Shaping a minibinder for a cold-shock domain

A tyrosine on a short helix stands out in this binding site, between a flat spread of aromatic side chains and lysine-bearing loops. It belongs to the target, a cold-shock domain (CSD) protein from Lactobacillaceae. All structures and binding outcomes here are computed, and however plausible, none is a measurement.

Target sequence: MIKGIVQEFDLKKGFGFIYDEFMDTDYFVHYTAITTDGFKTLKPEQNVEFQLAKGPKGYQAINVTVLD

Starting binder, 92 residues: GPSYLDEADEAFREFLRDNPEATIEIMQNAIENIDKTVENISLEQAEEHYNFYAGLVEQAKEEGDEELLKLLVLFLKFAAKVVELKKEKLNQ

Predicted complex (target, then binder):
């Protein structure tokens, strides 16, 4: 699991970006990849844990869970 | 006006162009789990997603950007199916 900070997430568009603190880069997240119970959404500045899917570096965040 | 494509919209379009295979995988996974999506989304949100992607598809057509268009159509088709399924549930 990788830790990150939500940069932006737009409920009306269903996507956003998560900043990876260790790699200093952003990853795309589609709302369908959020595994937090209840309504699938993220808010800017939330701390999250996630995994990277596919590709040399991973270009999408999956299994995104909101932390405290 | 021209500002309806904000910075996040441009970042999204760049992600699609740079990562076509990852984009296809994102949408394949989304379709595989569409029932959970329909359970957890409001009809209003589903329609907002549809309208947003319909606008992006129209822009890609006007720009003649066929590769971006193909990828955006995946998101539009998914949003349309979510709207369809949500309306079916509300009619029960």
């Amino acid at each position: 699991m990788i830790k990150g900070i939500v940069q932006e997430f737009d409920l009306k568009k269903g996507f956003g970006f998560i900043y990876d603190e260790f790699m200093d880069t952003d990853y795309f997240v589609h709302y369908t990849a959020i595994t937090t119970d209840g309504f699938k959404t993220l808010k800017p500045e939330q701390n999250v844990e996630f995994q990277l899917a596919k590709g040399p570096k991973g270009y999408q965040a999956i299994n995104v869970t909101v932390l405290d | 006006g021209p500002s309806y494509l904000d910075e996040a919209d441009e970042a999204f379009r760049e992600f699609l162009r740079d990562n076509p295979e990852a984009t296809i995988e994102i949408m394949q996974n989304a379709i595989e789990n569409i029932d959970k999506t329909v359970e957890n989304i409001s009809l209003e949100q589903a329609e907002e997603h549809y309208n947003f992607y319909a606008g992006l598809v129209e822009q890609a057509k006007e720009e003649g950007d066929e590769e971006l268009l193909k990828l955006l159509v995946l998101f539009l088709k998914f949003a349309a199916k979510v709207v369809e399924l949500k309306k079916e549930k509300l009619n029960q």

The binder has four helices. The first covers target Phe15, Phe17 and Phe28 and forms salt bridges with target Lys13. The second and fourth meet target His30, Tyr31 and Thr32, while the third follows the target loop from Leu11 to Lys13. Each trial mutates the best design so far and is compared with it. Residues belong to the binder unless marked as the target's.

Trial 1. Does F12S with F15I improve complementarity at the interface?

Prediction: No, binding worsens. Phe12 lies against target Phe15 and Phe28, and binder Phe15 also meets target Phe28. The variant cannot be placed reliably, plausibly because serine and isoleucine cannot replace this ring-against-ring packing.

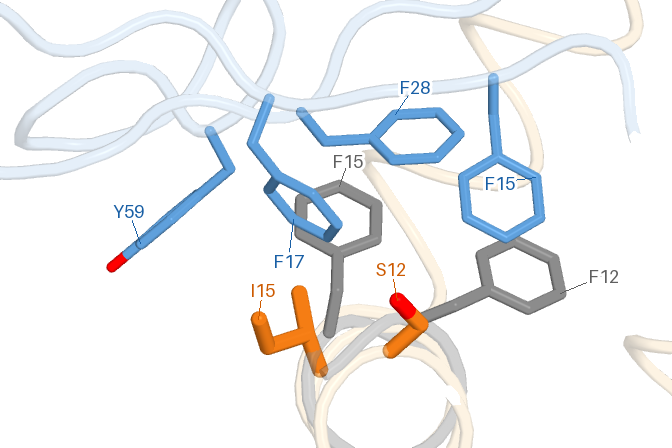
F12S and F15I overlaid on the earlier pose, with old side chains gray, new ones orange and target Phe15, Phe17, Phe28 and Tyr59 blue. The close-ups each come from a single predicted structure, whose polar contacts are dashed; a bond that most other predictions lack is treated as absent in the text.

Trial 2. Does A22L with E48D push the predicted affinity up or down?

Prediction: Up, and both are kept. Ala22 only grazes target Gln60, whereas leucine also brushes target Gly58 and Tyr59. Asp48 stays against target Lys12, as the glutamate did. Leucine's reach may help, though such light contacts explain little.

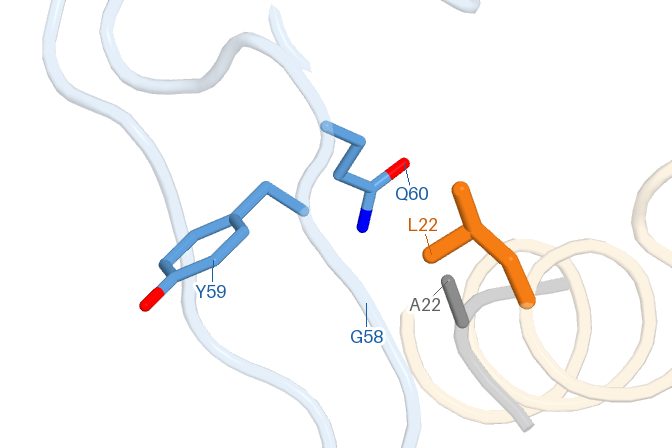
A22L beside target Gly58, Tyr59 and Gln60.

Trial 3. Will the target be bound less tightly after Y53F and F75H?

Prediction: Yes, far less tightly, with no dependable pose. Phenylalanine lacks the hydroxyl that lets Tyr53 hydrogen-bond to the backbone of target Lys13. Histidine puts a more polar ring where Phe75 meets target His30. Either change could be responsible.

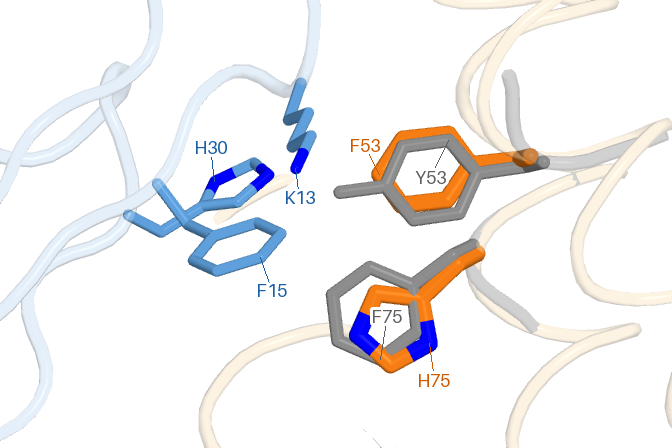
Y53F and F75H overlaid on the earlier pose, near target Lys13, Phe15 and His30.

Trial 4. Should A8W, T37L and D48E together be considered a gain-of-binding variant?

Prediction: No, it loses much of its binding, and its placement is uncertain. Ala8 sits close to target Glu8 and Phe15, where tryptophan may be too bulky. Leucine replaces the threonine against target Tyr31, and position 48 regains its original glutamate.

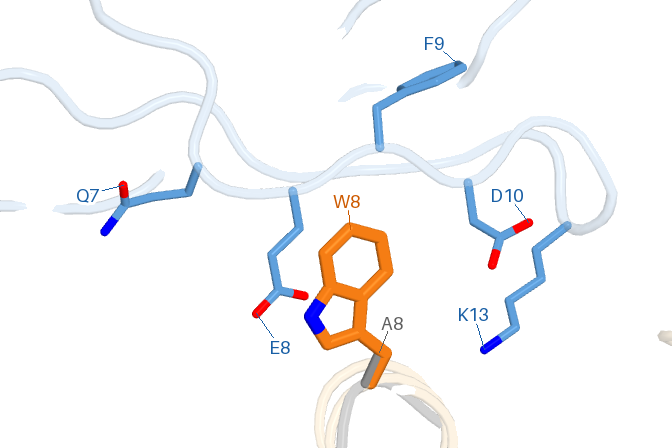
A8W overlaid on the earlier pose, near target Glu8, Phe9 and Asp10.

Trial 5. Does the D18N, S42P and H49Q variant bind more tightly or more loosely than the best design so far?

Prediction: More tightly, and all three are kept. Asn18 reaches target Lys57 and Pro42 rests on target Phe39, both from positions previously out of steady contact. Gln49 preserves the histidine's hydrogen bond to the backbone of target Leu11, and adds bonds to target Tyr31 and, backbone to backbone, target Lys12. The gain may be shared across this wider footprint.

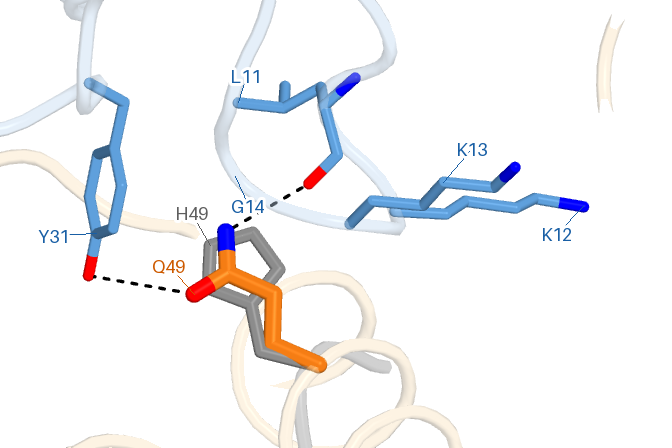
H49Q between target Tyr31 and the target's Leu11 to Gly14 stretch.

Trial 6. Do D9W, N18W and Q49Y affect how the binder holds the target?

Prediction: They seem to: binding weakens greatly, and no reliable pose emerges. The mutations remove the charge that pairs Asp9 with target Lys13, enlarge the residue beside target Lys57, and replace the hydrogen-bonding Gln49. Large rings probably suit these polar spots poorly.

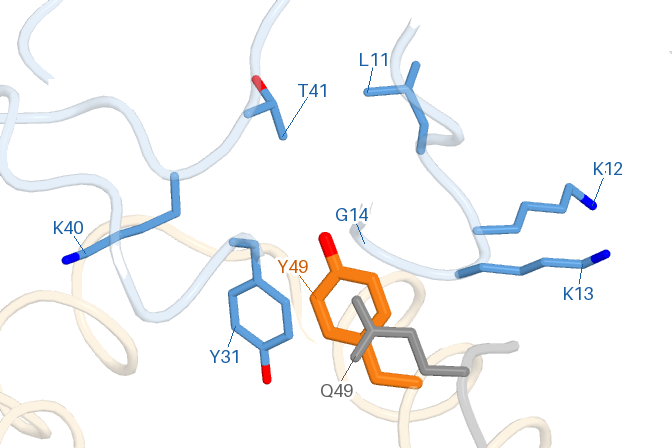
Q49Y with target Leu11, Lys12, Lys13 and Tyr31.

Trial 7. Do N18T, P42T and F52Y make the two surfaces fit better?

Prediction: No, binding is about unchanged, and the variant is set aside. Thr18 still meets target Lys57, and Tyr52 covers target Lys13 and Phe15 as phenylalanine did. Thr42 gives up the proline's contact with target Phe39 at no evident net cost.

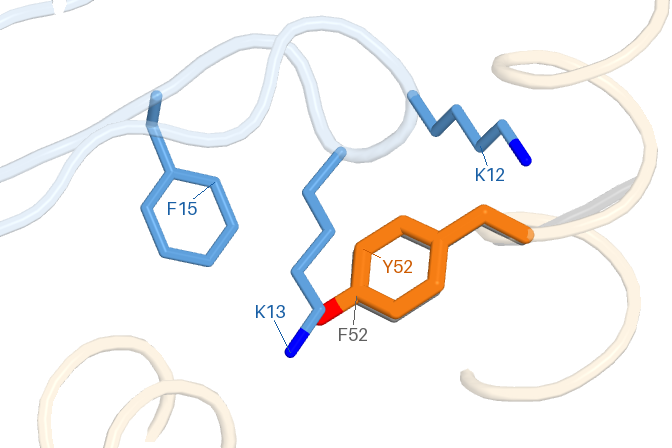
F52Y against target Lys12, Lys13 and Phe15.

Trial 8. Which way do Y4F, N19S and I41F move the expected affinity?

Prediction: Down. Phe41 extends the isoleucine's contact with target Tyr31 to target Leu11 and Phe39, but Gln49 loses its hydrogen bond to that tyrosine. Ser19 drops the asparagine's bonds to the backbone of target Lys57 and Gly58, while position 4 stays out of contact. The added packing apparently fails to repay these losses.

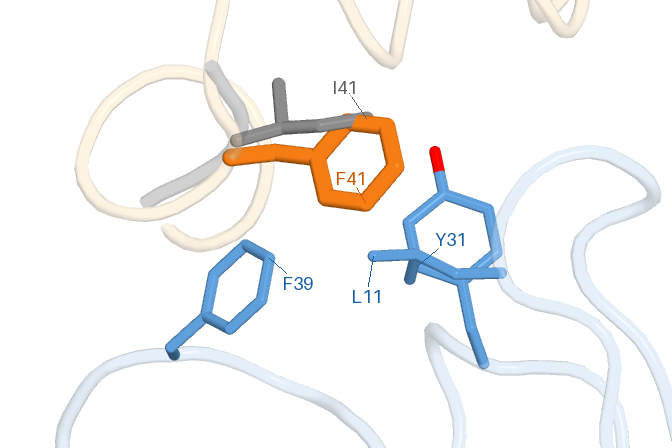
I41F among target Leu11, Tyr31 and Phe39.

Trial 9. Will the target be held less tightly after A8M and T37I?

Prediction: No, more tightly, and both are kept. Where alanine hardly reached the target, Met8 lies along target Glu8, Phe9, Asp10 and Phe15. Ile37 retains the threonine's contacts with target Tyr31 and Thr32 and adds target Lys40. Flexible methionine and beta-branched isoleucine may fit where the tryptophan and leucine of trial 4 do not.

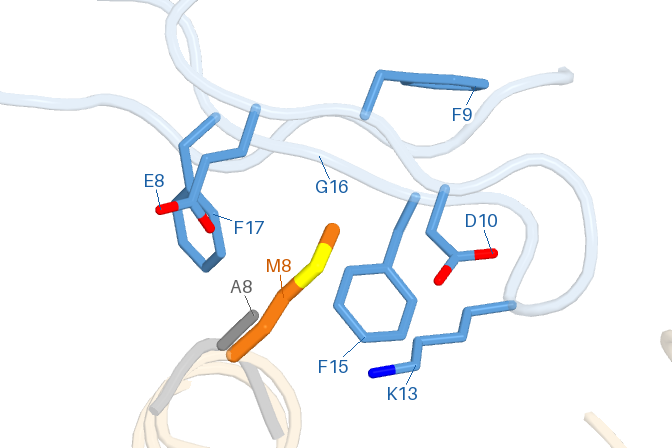
A8M along target Glu8, Phe9, Asp10 and Phe15.

Trial 10. Does M27I with F75L count as a gain-of-binding variant?

Prediction: No, it loses binding heavily. Met27 and Phe75 both press against target His30, and neither replacement stays in touch with the target. The shorter, branched side chains probably leave the histidine ring poorly covered.

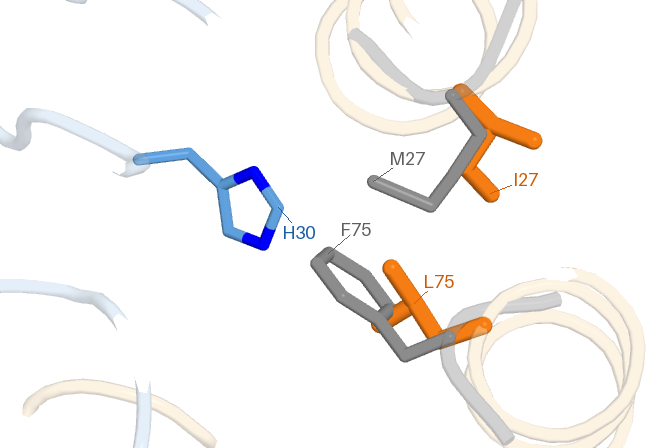
M27I and F75L around target His30.

Trial 11. Is the Q49D and F52E variant a tighter or looser binder than the best design so far?

Prediction: Far looser, with no trustworthy pose. Acids might seem natural partners for target Lys12 and Lys13. However, aspartate cannot donate a side-chain hydrogen bond to the backbone of target Leu11 as Gln49 can, and glutamate lacks the ring that Phe52 lays over target Lys13 and Phe15. Opposite charge appears to be a poor substitute.

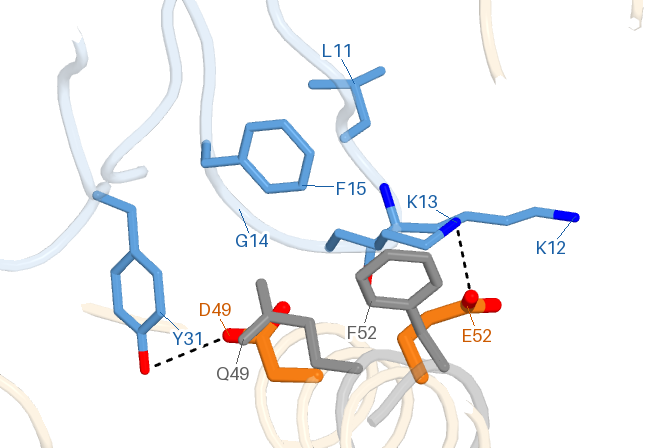
Q49D and F52E near target Leu11, Lys12, Lys13 and Phe15.

Trial 12. Do N19S, Q49Y and Y53A make a difference to binding?

Prediction: They seem to: binding weakens sharply. Each removes hydrogen bonding to the target backbone, at target Lys57 and Gly58, Leu11, and Lys13 respectively. Tyr49 still nestles against the target loop, suggesting that contact alone is insufficient there.

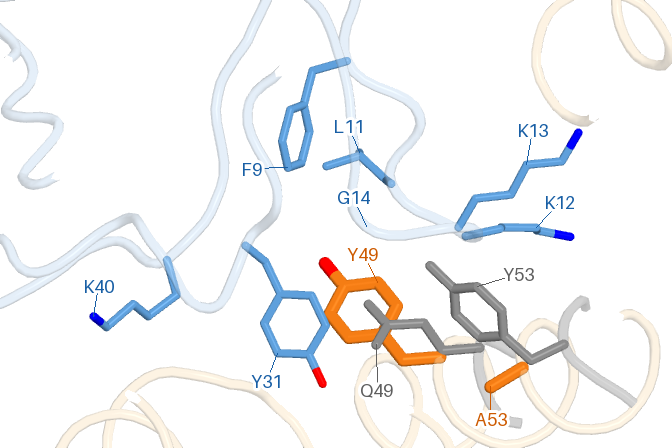
Q49Y and Y53A near target Leu11, Lys13 and Tyr31.

Trial 13. Do A11I, F12W and I26N improve complementarity with the target?

Prediction: No, binding becomes much worse. Asn26 hydrogen-bonds to target Gln60 but abandons the isoleucine's packing against target Phe28 and His30. Ile11 loses the alanine's contact with target Phe17, while Trp12 keeps the same partners as phenylalanine. Reduced cover of the aromatic face is a likely cause.

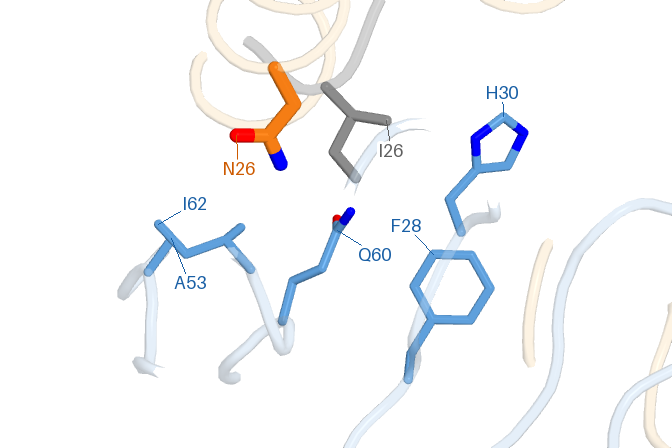
I26N beside target Phe28, His30 and Gln60.

Trial 14. Does I26S with F52L send the computed affinity up or down?

Prediction: Far down, and the variant has no convincing pose. Serine removes most of the nonpolar bulk facing target Phe28 and His30, and leucine replaces the ring on target Lys13 and Phe15. Both patches may suffer.

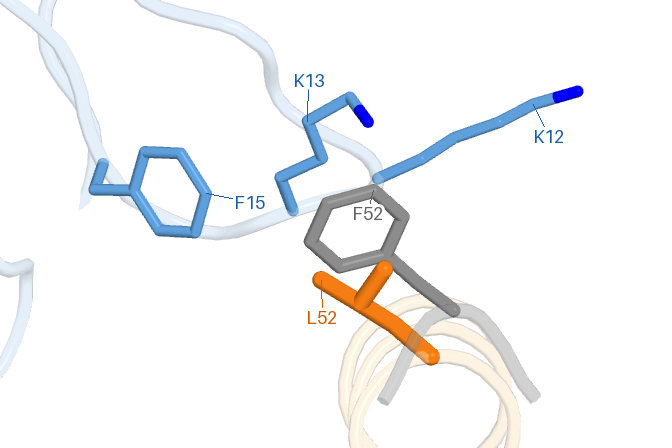
F52L near target Lys12, Lys13 and Phe15.

Trial 15. Will L22A and I26V loosen the hold on the target?

Prediction: Yes, it is bound less tightly. Ala22 makes a backbone hydrogen bond to target Gln60 but loses the leucine's packing with target Ala53, Gly55 and Gln60. Val26 still meets target His30 and Gln60 but falls short of target Phe28. Side-chain length seems to matter here.

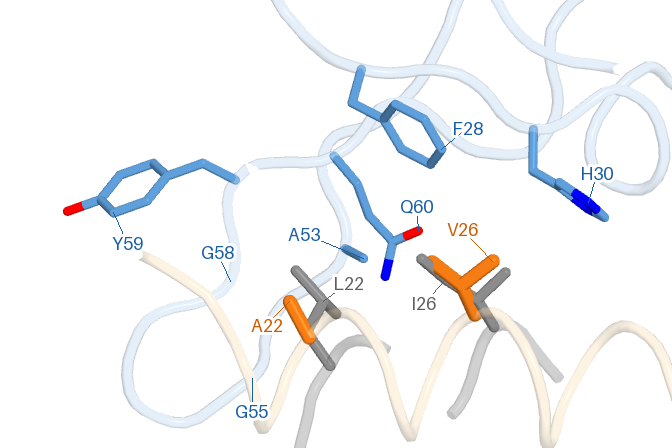
L22A and I26V with target Phe28, His30, Ala53 and Gln60.

Trial 16. Should D9E, E21K and A30Y together be classed as a gain in binding?

Prediction: No, the loss is large and the pose unresolved. Ala30 sits against target Thr32, where tyrosine may find no room. It is the likeliest suspect, since Glu9 keeps the charge that pairs with target Lys13 and Glu21 has no lasting target contact.

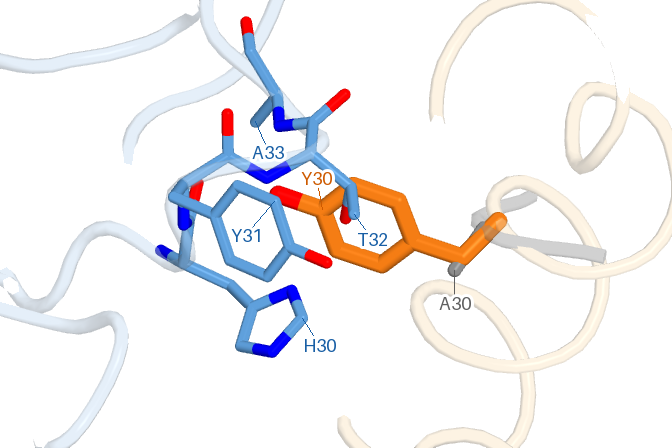
A30Y overlaid on the earlier pose, near target His30, Tyr31 and Thr32.

Trial 17. Does the F15L, N40R and V82D variant bind more tightly or more loosely?

Prediction: Much more loosely. Asn40 rests on target Gly38, whereas arginine hydrogen-bonds to the backbone of target Thr32 and Ile34 but brings its positive charge near target Lys40. Asp82 bonds to target Tyr31, which valine only skimmed. Leu15 keeps touching target Phe28, yet Ile26 slips off target Phe28 and His30. Repulsion and lost packing may outweigh the new bonds.

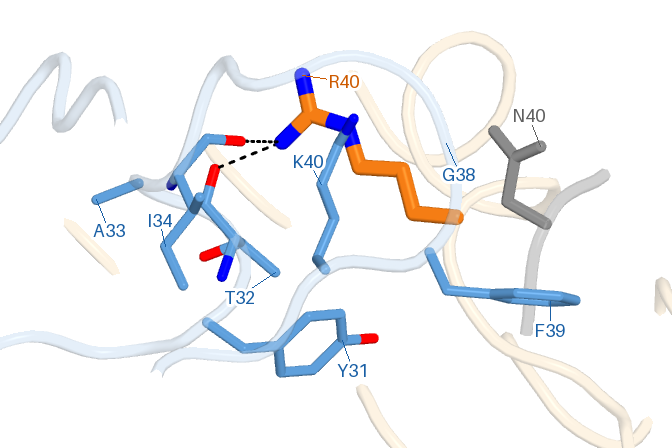
N40R near target Thr32, Ile34, Gly38 and Lys40.

Trial 18. Do P2K, N33V and I41Q affect binding?

Prediction: They seem to: binding improves, and all three are kept. Gln41 retains the isoleucine's contacts with target Tyr31 and Phe39, and also lies against target Lys40 and hydrogen-bonds to its backbone. Val33 just brushes target Thr32, and Lys2 makes no steady contact. The new bond is a plausible contributor, though untested alone.

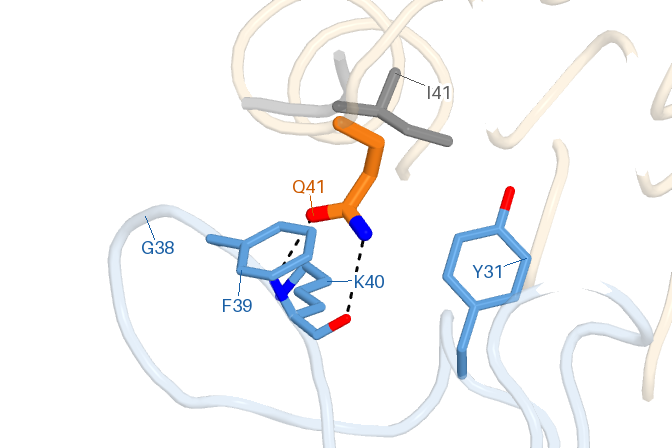
I41Q among target Tyr31, Gly38, Phe39 and Lys40.

Trial 19. Do A30G, E66P and E67K improve the fit at the interface?

Prediction: No, binding is essentially unchanged, and they are not kept. Glycine loosens the alanine's contact with target Thr32, and Met27 leaves target His30, but Asn29 gains a hydrogen bond to the backbone of target Thr32, perhaps compensating. Positions 66 and 67 remain out of contact.

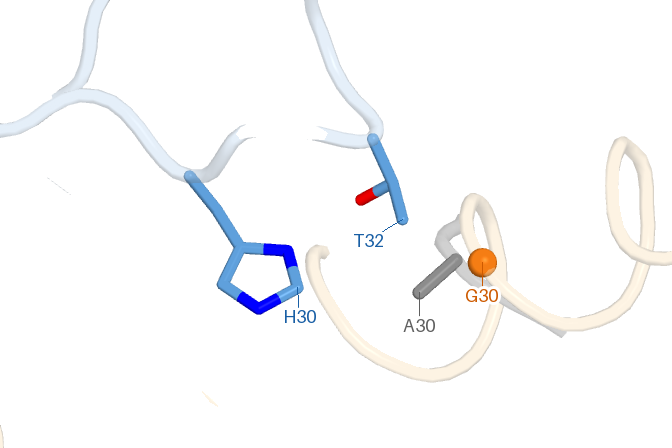
A30G beside target His30 and Thr32.

The best design overall comes from trial 18 and is predicted to bind far better than the start. It carries P2K, A8M, D18N, A22L, N33V, T37I, I41Q, S42P, E48D and H49Q.

Final sequence: GKSYLDEMDEAFREFLRNNPELTIEIMQNAIEVIDKIVENQPLEQAEDQYNFYAGLVEQAKEEGDEELLKLLVLFLKFAAKVVELKKEKLNQ

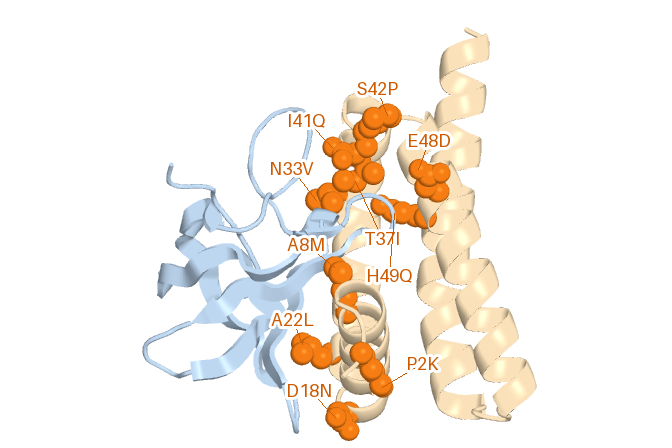
The final complex, with the target pale blue, the binder pale orange and side chains that differ from the start as orange spheres.

The predictions favor a binder that covers the target's aromatic face with nonpolar side chains of sufficient reach. Binder Phe12, Phe15 and Phe52 supply rings, Ile26 spans target Phe28 and His30, and Met27 and Phe75 flank that histidine. Met8, Leu22 and Ile37 extend the packing outward. Around the rim, the predictions favor neutral polar groups that hydrogen-bond to the backbone of the target's loops, namely Asn19, Gln41, Gln49 and Tyr53, with Asp9 paired to target Lys13.

Because the mutations come in groups, rules for single positions remain inferences. The predictions favor keeping positions 11 and 30 small, and they argue against shorter or polar side chains over the aromatic face, tyrosine at 49, acids at 49 and 52, and a positive charge beside target Lys40.